The target is the biliverdin-producing heme oxygenase from Actinomadura.

Target sequence: MYQDARRTAEPFSARLRAATRPDHDGTESTPYMTALLDGRLTRDQYGALIAQLHFVYDVLERAADHMRDDPVAGPFDLPGLRRLPGLEADLVHFHGPGWASRIEPDGATAAYCARLREVCFDWPGGFVAHGYTRYLGDLSGGQAIGARVARAYDLDADGVRFYRFDEKPKALKERYRALLDAAPWSPAEQDRVIDEVRTAYRLNADLAAALDRTLTET

Starting minibinder sequence: MFVDEFTDAADMLEELERLVRTGTGTRDEYFFILISLEYYAENGSDSPNVSPDDIRDAVRRLRRILR

Computed backbone of the complex, before any changes:
């Protein structure tokens, strides 16, 4: 009882962050990501990232549409959070209006999309877990990454719209965390959400590893 | 993309201190923090408790680490 009461008194967003961020991992960056930020990717290699992200956000934001009226999940679809319009503008920039026929998901991306379809349309906690994983990550470094990528690859606004947020990233993160803290979840449901965020982290690592392999393919 | 909650210069400085203190920082992690702090040094930060000098000092330290 004391342990349960102490857990429920702690802000869930703080528990979630602590439980899902290994102290000793140190593998938050990959060779692909380092090359991206250091300006060492070709335009085609950068476009590959945008293409794989398109497939992930396509499923996630279809789930957001499906969950719109859910009293728990619906509020998490904050104005200005969605990435798909910016991603599609970036894909038009790289591939023209025929972009959809020029991209396909790799195996890691297909597995990620399959998990999103499995857990984001029927389970509010699953939808929120994957939104947390993608959107808070995007908000955490997006302006710096976008500015660096734009300079490194001679892109103005076009080609980096994915990284642009119309609202301040810190404000969006604070609102998302406030919704997490107010969610009407039992401790058991909180544990399920934490576990799904861990799954989402692994799926993102697999996506990143697949991109790393493209650095060595000729 | 990686899940990372660092949109704030204070968060980046805290992570830098942790990585240095524990001796667990990789070159890729230091590079990411450097890029983020360079952005804040040029464009300002939303962190009211972080001075521009704190950011500049961390950037100089990171450049030495990554040299």

Every structure and every effect on binding described here is a computed prediction, not a measurement.

Can you tell whether the binder replacement Tyr39Leu damages the interface?

Prediction: Yes, binding likely suffers. In the parent, meaning the best design so far, Tyr39 on helix 2 lies against the target's Gln143, Ala144 and Ala147. With leucine, the binder cannot be placed reliably on the target, which suggests that this patch needs a broader side chain.

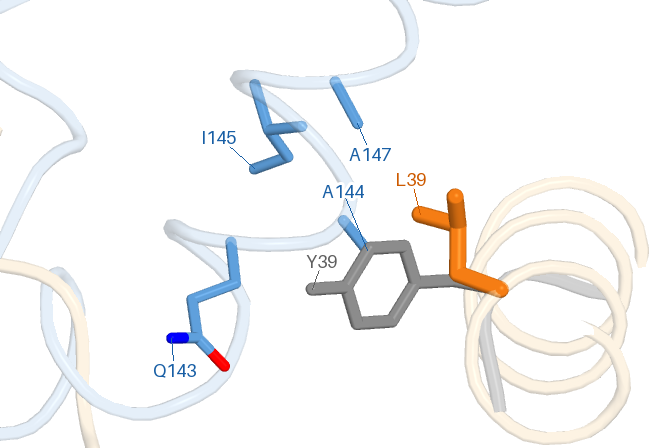
Tyr39Leu laid onto the parent's pose near target Gln143, Ala144 and Ala147, with the old side chain gray, the new one orange and target residues blue. Each close-up shows one of several predicted models, with close polar atoms joined by dashes; the text follows the consensus of the predictions, so the two can differ.

Does binding rise after Tyr39Trp?

Prediction: No, it stays about flat. Tryptophan still covers target Gln143 and Ala144 but loses Ala147, while small contacts appear elsewhere. Another large aromatic ring seems an adequate substitute without offering an advantage, so the parent keeps tyrosine.

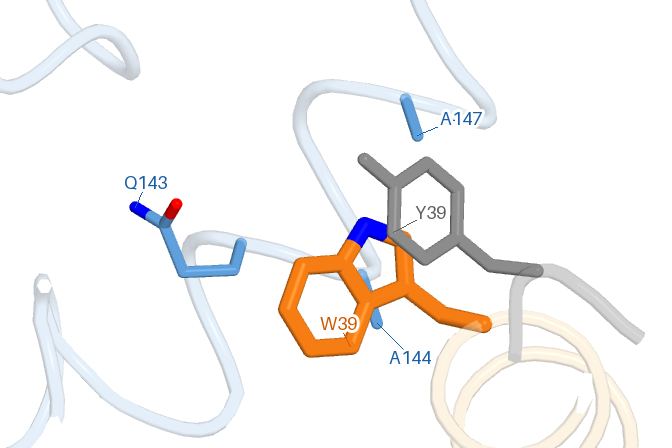
Tyr39Trp beside target Gln143, Ala144 and Ala147.

How would you rate Glu5Ser as a change to the binder?

Prediction: Neutral, most likely. Glu5, in the binder's N-terminal loop, forms salt bridges with target Arg17 and Arg177 and a backbone hydrogen bond to Lys173. Serine gives these up and rests against target Tyr132. New packing elsewhere, including binder Phe2 against target Ile145, may offset the loss. Glu5 stays.

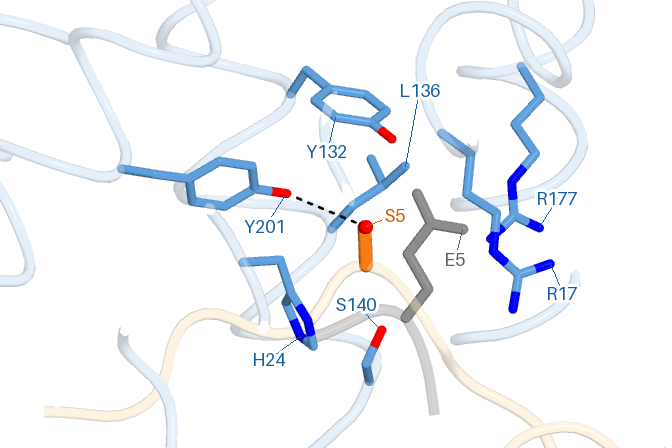
Glu5Ser among target Arg17, Tyr132 and Arg177.

Would Phe6Tyr damage the interface?

Prediction: No, binding likely holds. The ring at this loop position moves from target Arg21 to Arg17. The added hydroxyl gains no hydrogen bond to the target, so one arginine contact appears simply to replace another. The parent is unchanged.

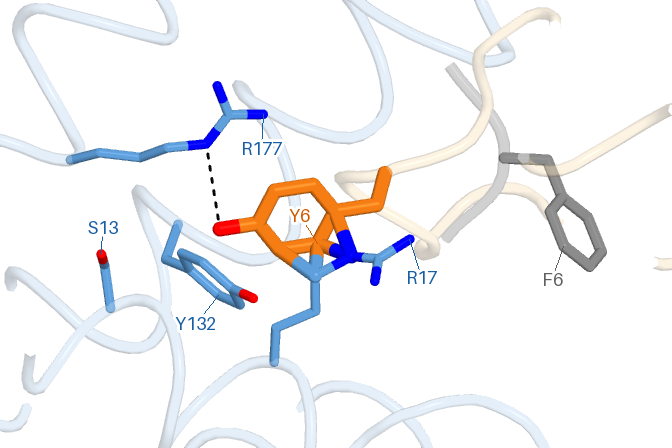
Phe6Tyr near target Arg17, Tyr132 and Arg177, with the parent laid onto the variant's pose.

Is binding stronger after Tyr39His?

Prediction: No, it falls. The tyrosine's packing against target Gln143, Ala144 and Ala147 gives way to a complex with no dependable arrangement. Histidine is aromatic, but smaller and more polar. Taken with leucine and tryptophan, it suggests that the size of the ring matters, and Tyr39 remains.

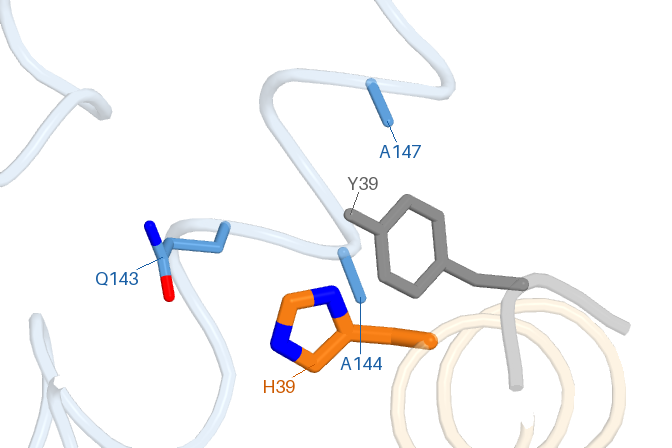
Tyr39His beside target Gln143, Ala144 and Ala147.

What is your rating of Phe31Asp?

Prediction: Harmful, most likely. Phe31 on binder helix 2 leans on target Leu37 and Asp38, whereas the aspartate variant finds no convincing way to dock. It plausibly leaves the leucine uncovered and brings two negative charges together. The starting design is still the parent.

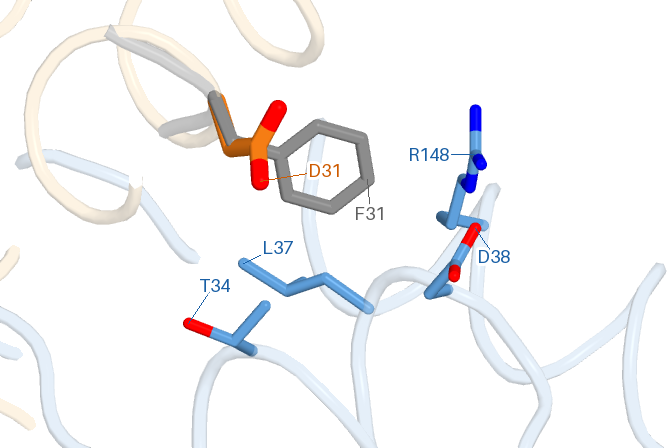
Phe31Asp laid onto the parent's pose, near target Leu37 and Asp38.

Do Phe32Gln and Ile35Val together damage the interface?

Prediction: No, they likely benefit binding greatly. Both sit on helix 2. Phe32 touches target Leu37, whereas Gln32 meets target Ser29 and Met33 and hydrogen bonds to Thr34. The smaller Val35 keeps the isoleucine's contact with target Arg148 and adds Leu37. Farther away, binder Thr7 gains a hydrogen bond to the backbone of target Gly141, and binder Asp8 pairs with target Lys173. The binder may be seating itself better, though neither replacement can take the credit alone. This variant becomes the parent.

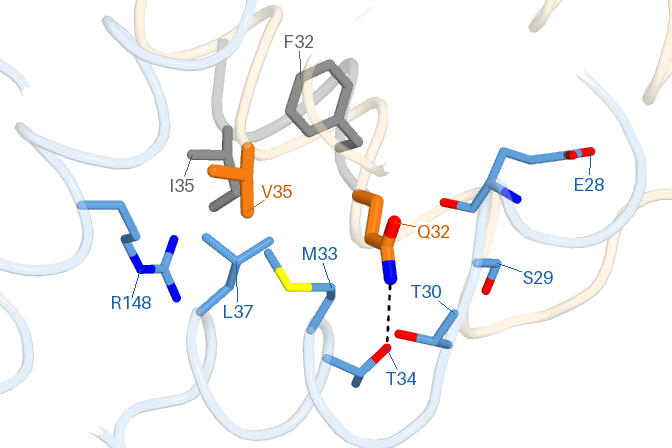
Phe32Gln and Ile35Val with target Ser29, Met33, Thr34, Leu37 and Arg148.

Does binding rise after Glu15Arg and Ser36Met?

Prediction: Yes, it rises. On helix 1, Glu15 has no stable partner on the target, but Arg15 forms a salt bridge with target Glu28. On helix 2, Ser36 only grazes target Ala144, while the longer, nonpolar methionine settles against Gly141 and Ile145. Charge pairing and fuller packing could each contribute, and both replacements are carried forward.

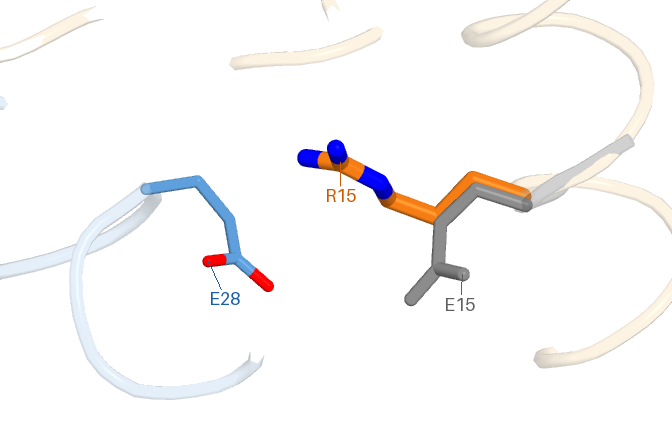
Glu15Arg with target Glu28.

How would you judge Arg15His combined with Tyr39Thr?

Prediction: Very harmful, most likely. His15 loses the arginine's salt bridge to target Glu28 and finds no lasting substitute. Thr39 retains target Ala144 but not Gln143 or Ala147. Both side chains seem too short for the old contacts, though their shares of the loss cannot be separated. Neither is kept.

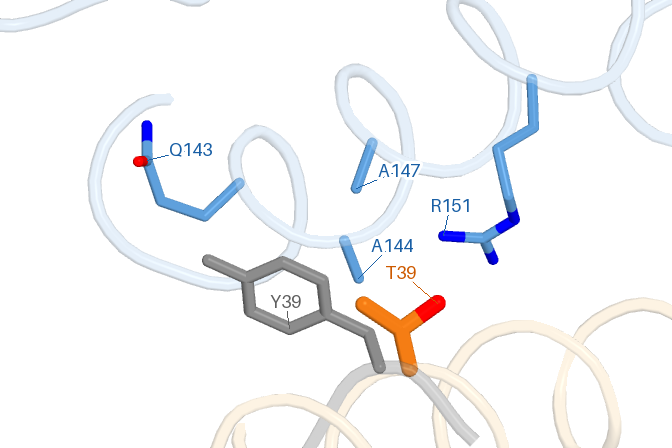
Tyr39Thr beside target Gln143, Ala144 and Ala147.

Can you tell whether Gln32Phe damages the interface?

Prediction: No damage is expected, and binding likely improves. In the current parent, Gln32 hydrogen bonds to the backbone of target Glu28 and Ser29. Phenylalanine gives up those bonds and lies against target Glu28 and Met33, and binder Met36 also reaches target Ala144. Nonpolar packing seems worth more here than the hydrogen bonds. Restoring the original ring hints that Val35 drove the earlier paired gain, although the surrounding sequence has since changed. Phe32 joins the parent.

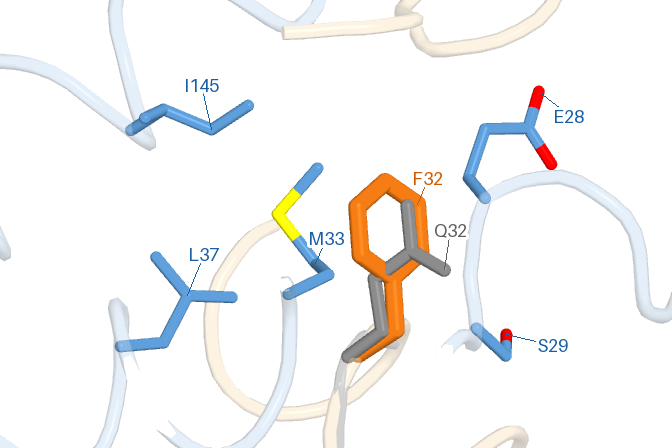
Gln32Phe among target Glu28, Ser29 and Met33.

Does binding increase with Met1Thr and Tyr39Asp?

Prediction: No, it falls sharply. Met1, at the tip of the binder's loop, nestles among target Tyr32, Met33 and Leu49. Threonine instead touches target Ile145 and Tyr163 and makes a backbone hydrogen bond to Arg134. Asp39 keeps only target Ala144 from the tyrosine's patch, and binder Thr7 loses its hydrogen bond. Lost nonpolar packing at either site could be responsible, and the parent stands.

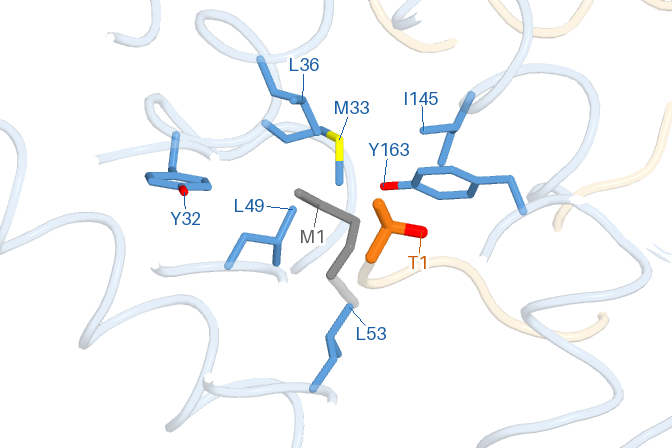
Met1Thr with target Tyr32, Met33, Leu49, Ile145 and Tyr163.

How would you rate Phe32Lys?

Prediction: Strongly harmful, most likely. Where the ring presses against target Glu28 and Met33, lysine merely brushes Glu28 and Ser29. It forms no salt bridge despite the nearby acid, so its charge apparently does not repay the missing packing. Phe32 stays.

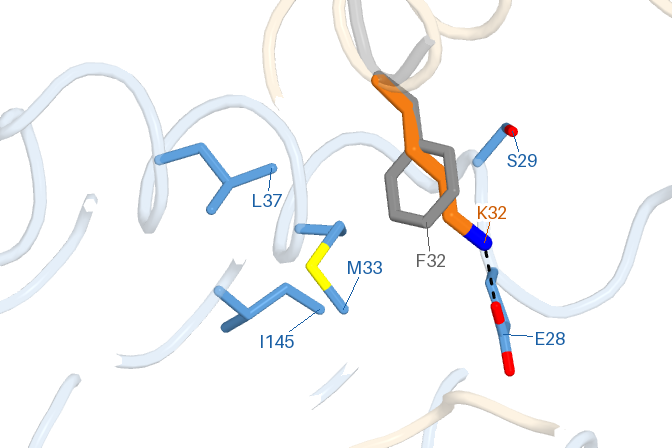
Phe32Lys near target Glu28, Ser29 and Met33.

Would Asp4Ser weaken the interface?

Prediction: No, it likely benefits binding. Asp4 in the binder's loop touches target Tyr201 but sits close to the like-charged Glu28. Serine keeps the tyrosine contact and hydrogen bonds to that glutamate through both its side chain and its backbone. A probable repulsion thus becomes an attraction, and this variant is the new parent.

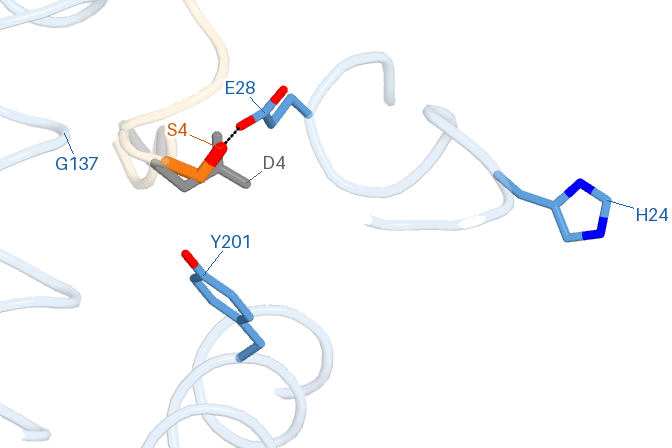
Asp4Ser with target Glu28 and Tyr201.

Does binding rise after Phe6Asp?

Prediction: No, it stays roughly level. Phe6 now spreads across target Arg17, Thr20, Arg21 and Pro22. Aspartate instead forms salt bridges with both arginines and a hydrogen bond with target His24. Polar contacts seem to compensate for the ring without surpassing it, so the parent keeps Phe6.

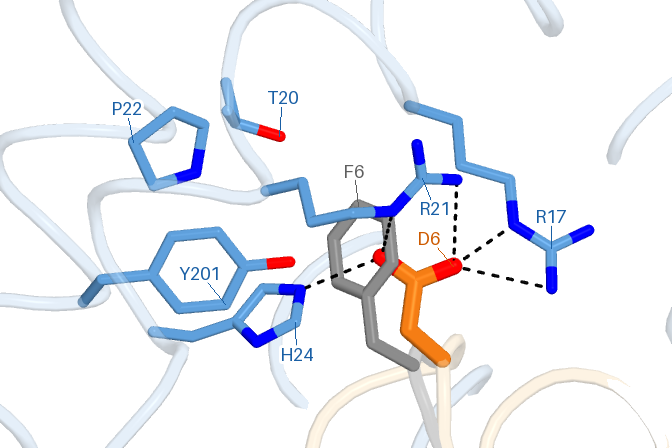
Phe6Asp among target Arg17, Thr20, Arg21, Pro22 and His24.

What rating would you give Arg56Glu?

Prediction: Neutral, most likely. This position is on binder helix 3, where neither side chain makes lasting contact with the target. That probably explains why even a charge reversal matters so little. The replacement is not kept.

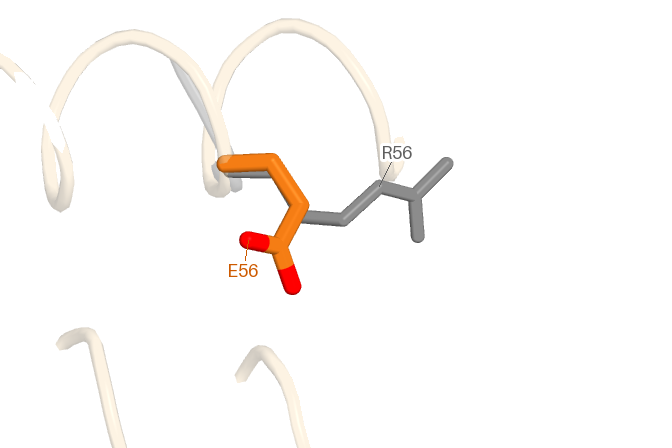
Arg56Glu, with no target residue close enough to be drawn.

Do Glu5Asp and Phe6Asp together damage the interface?

Prediction: Yes, binding likely suffers. In this parent, Glu5 bridges target Arg17 and Arg177, hydrogen bonds to Tyr132 and touches Leu136. The shorter Asp5 has only a hydrogen bond to target His24, while Asp6 takes over the two salt bridges and abandons the ring's packing. Phe6Asp alone is neutral, which points to Glu5Asp or to the combination. Since serine is tolerated at position 5 in the starting design, the loop may absorb one change more readily than two. The parent keeps both original residues.

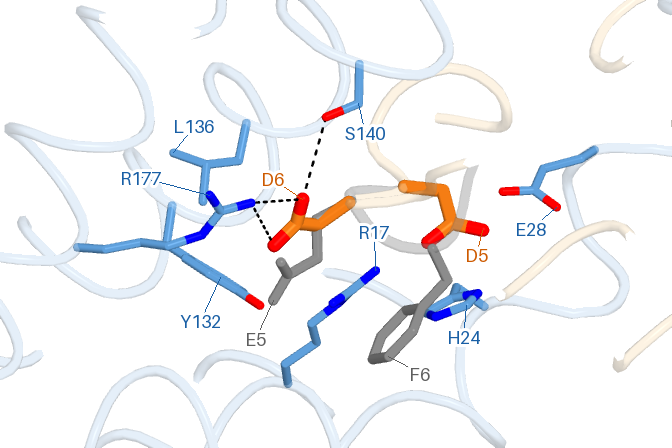
Glu5Asp and Phe6Asp with target Arg17, His24, Tyr132, Leu136 and Arg177.

Is binding tighter after Asp46Glu?

Prediction: No, it stays about flat. In the loop after binder helix 2, either acid touches target Lys170 and pairs with Lys173. Glutamate adds a hydrogen bond to the backbone of target Lys170, but the extra reach seems to matter little once the charges are paired. Asp46 remains.

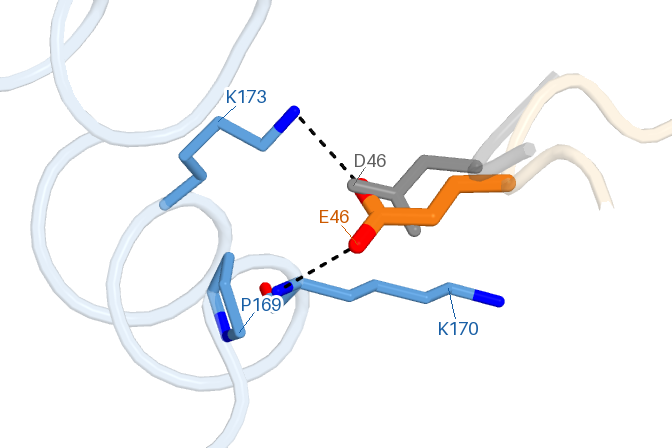
Asp46Glu beside target Pro169, Lys170 and Lys173.

How would you judge Asp28Thr?

Prediction: Neutral, most likely. Asp28, early in binder helix 2, hydrogen bonds to target Thr34, whereas threonine only skims Ser29 and Thr34. The bond may be dispensable, or a new contact between binder Phe32 and target Leu37 may make up for it. The parent is unchanged.

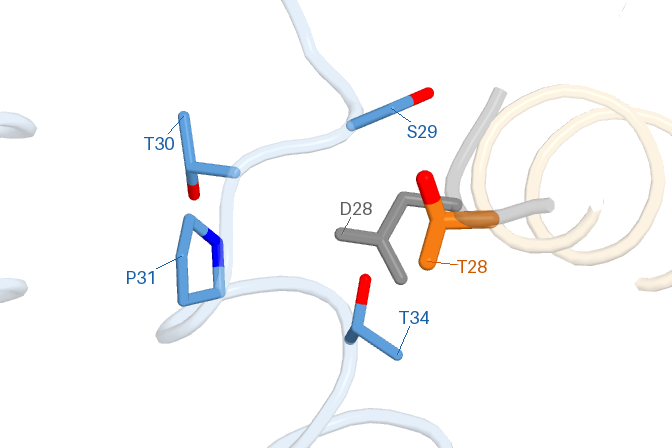
Asp28Thr near target Ser29 and Thr34.

The best design overall carries Asp4Ser, Glu15Arg, Ile35Val and Ser36Met. It is predicted to bind far better than the start, and its interface is modelled with confidence.

Final sequence: MFVSEFTDAADMLERLERLVRTGTGTRDEYFFILVMLEYYAENGSDSPNVSPDDIRDAVRRLRRILR

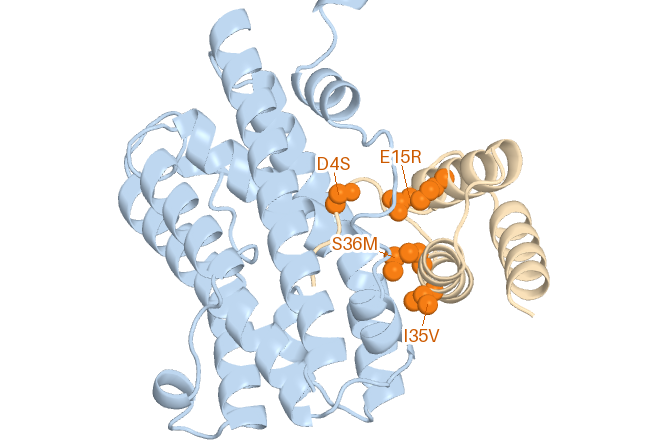
The whole final complex, with the target pale blue, the binder pale orange and the side chains that differ from the start as orange spheres.

What, then, does this target want from a binder? The predictions favor a largely nonpolar face on helix 2. That means a large aromatic ring at binder position 39 over target Gln143, Ala144 and Ala147, phenylalanine at 31 against target Leu37, and phenylalanine at 32 against target Glu28 and Met33. Binder Val35 and Met36 complete the face, though each was tested only as part of a pair.

Around target Glu28, the predictions favor a small, uncharged hydrogen bond donor at binder position 4 and, on paired evidence, arginine at 15. The best design also tucks its Met1 among nonpolar target residues and sets its Glu5 against target Arg17 and Arg177. Binder positions 5, 6, 28, 46 and 56 tolerate the single replacements tried.

The predictions argue against smaller side chains at binder position 39, aspartate at 31 or 4, lysine at 32, and aspartates at 5 and 6 together.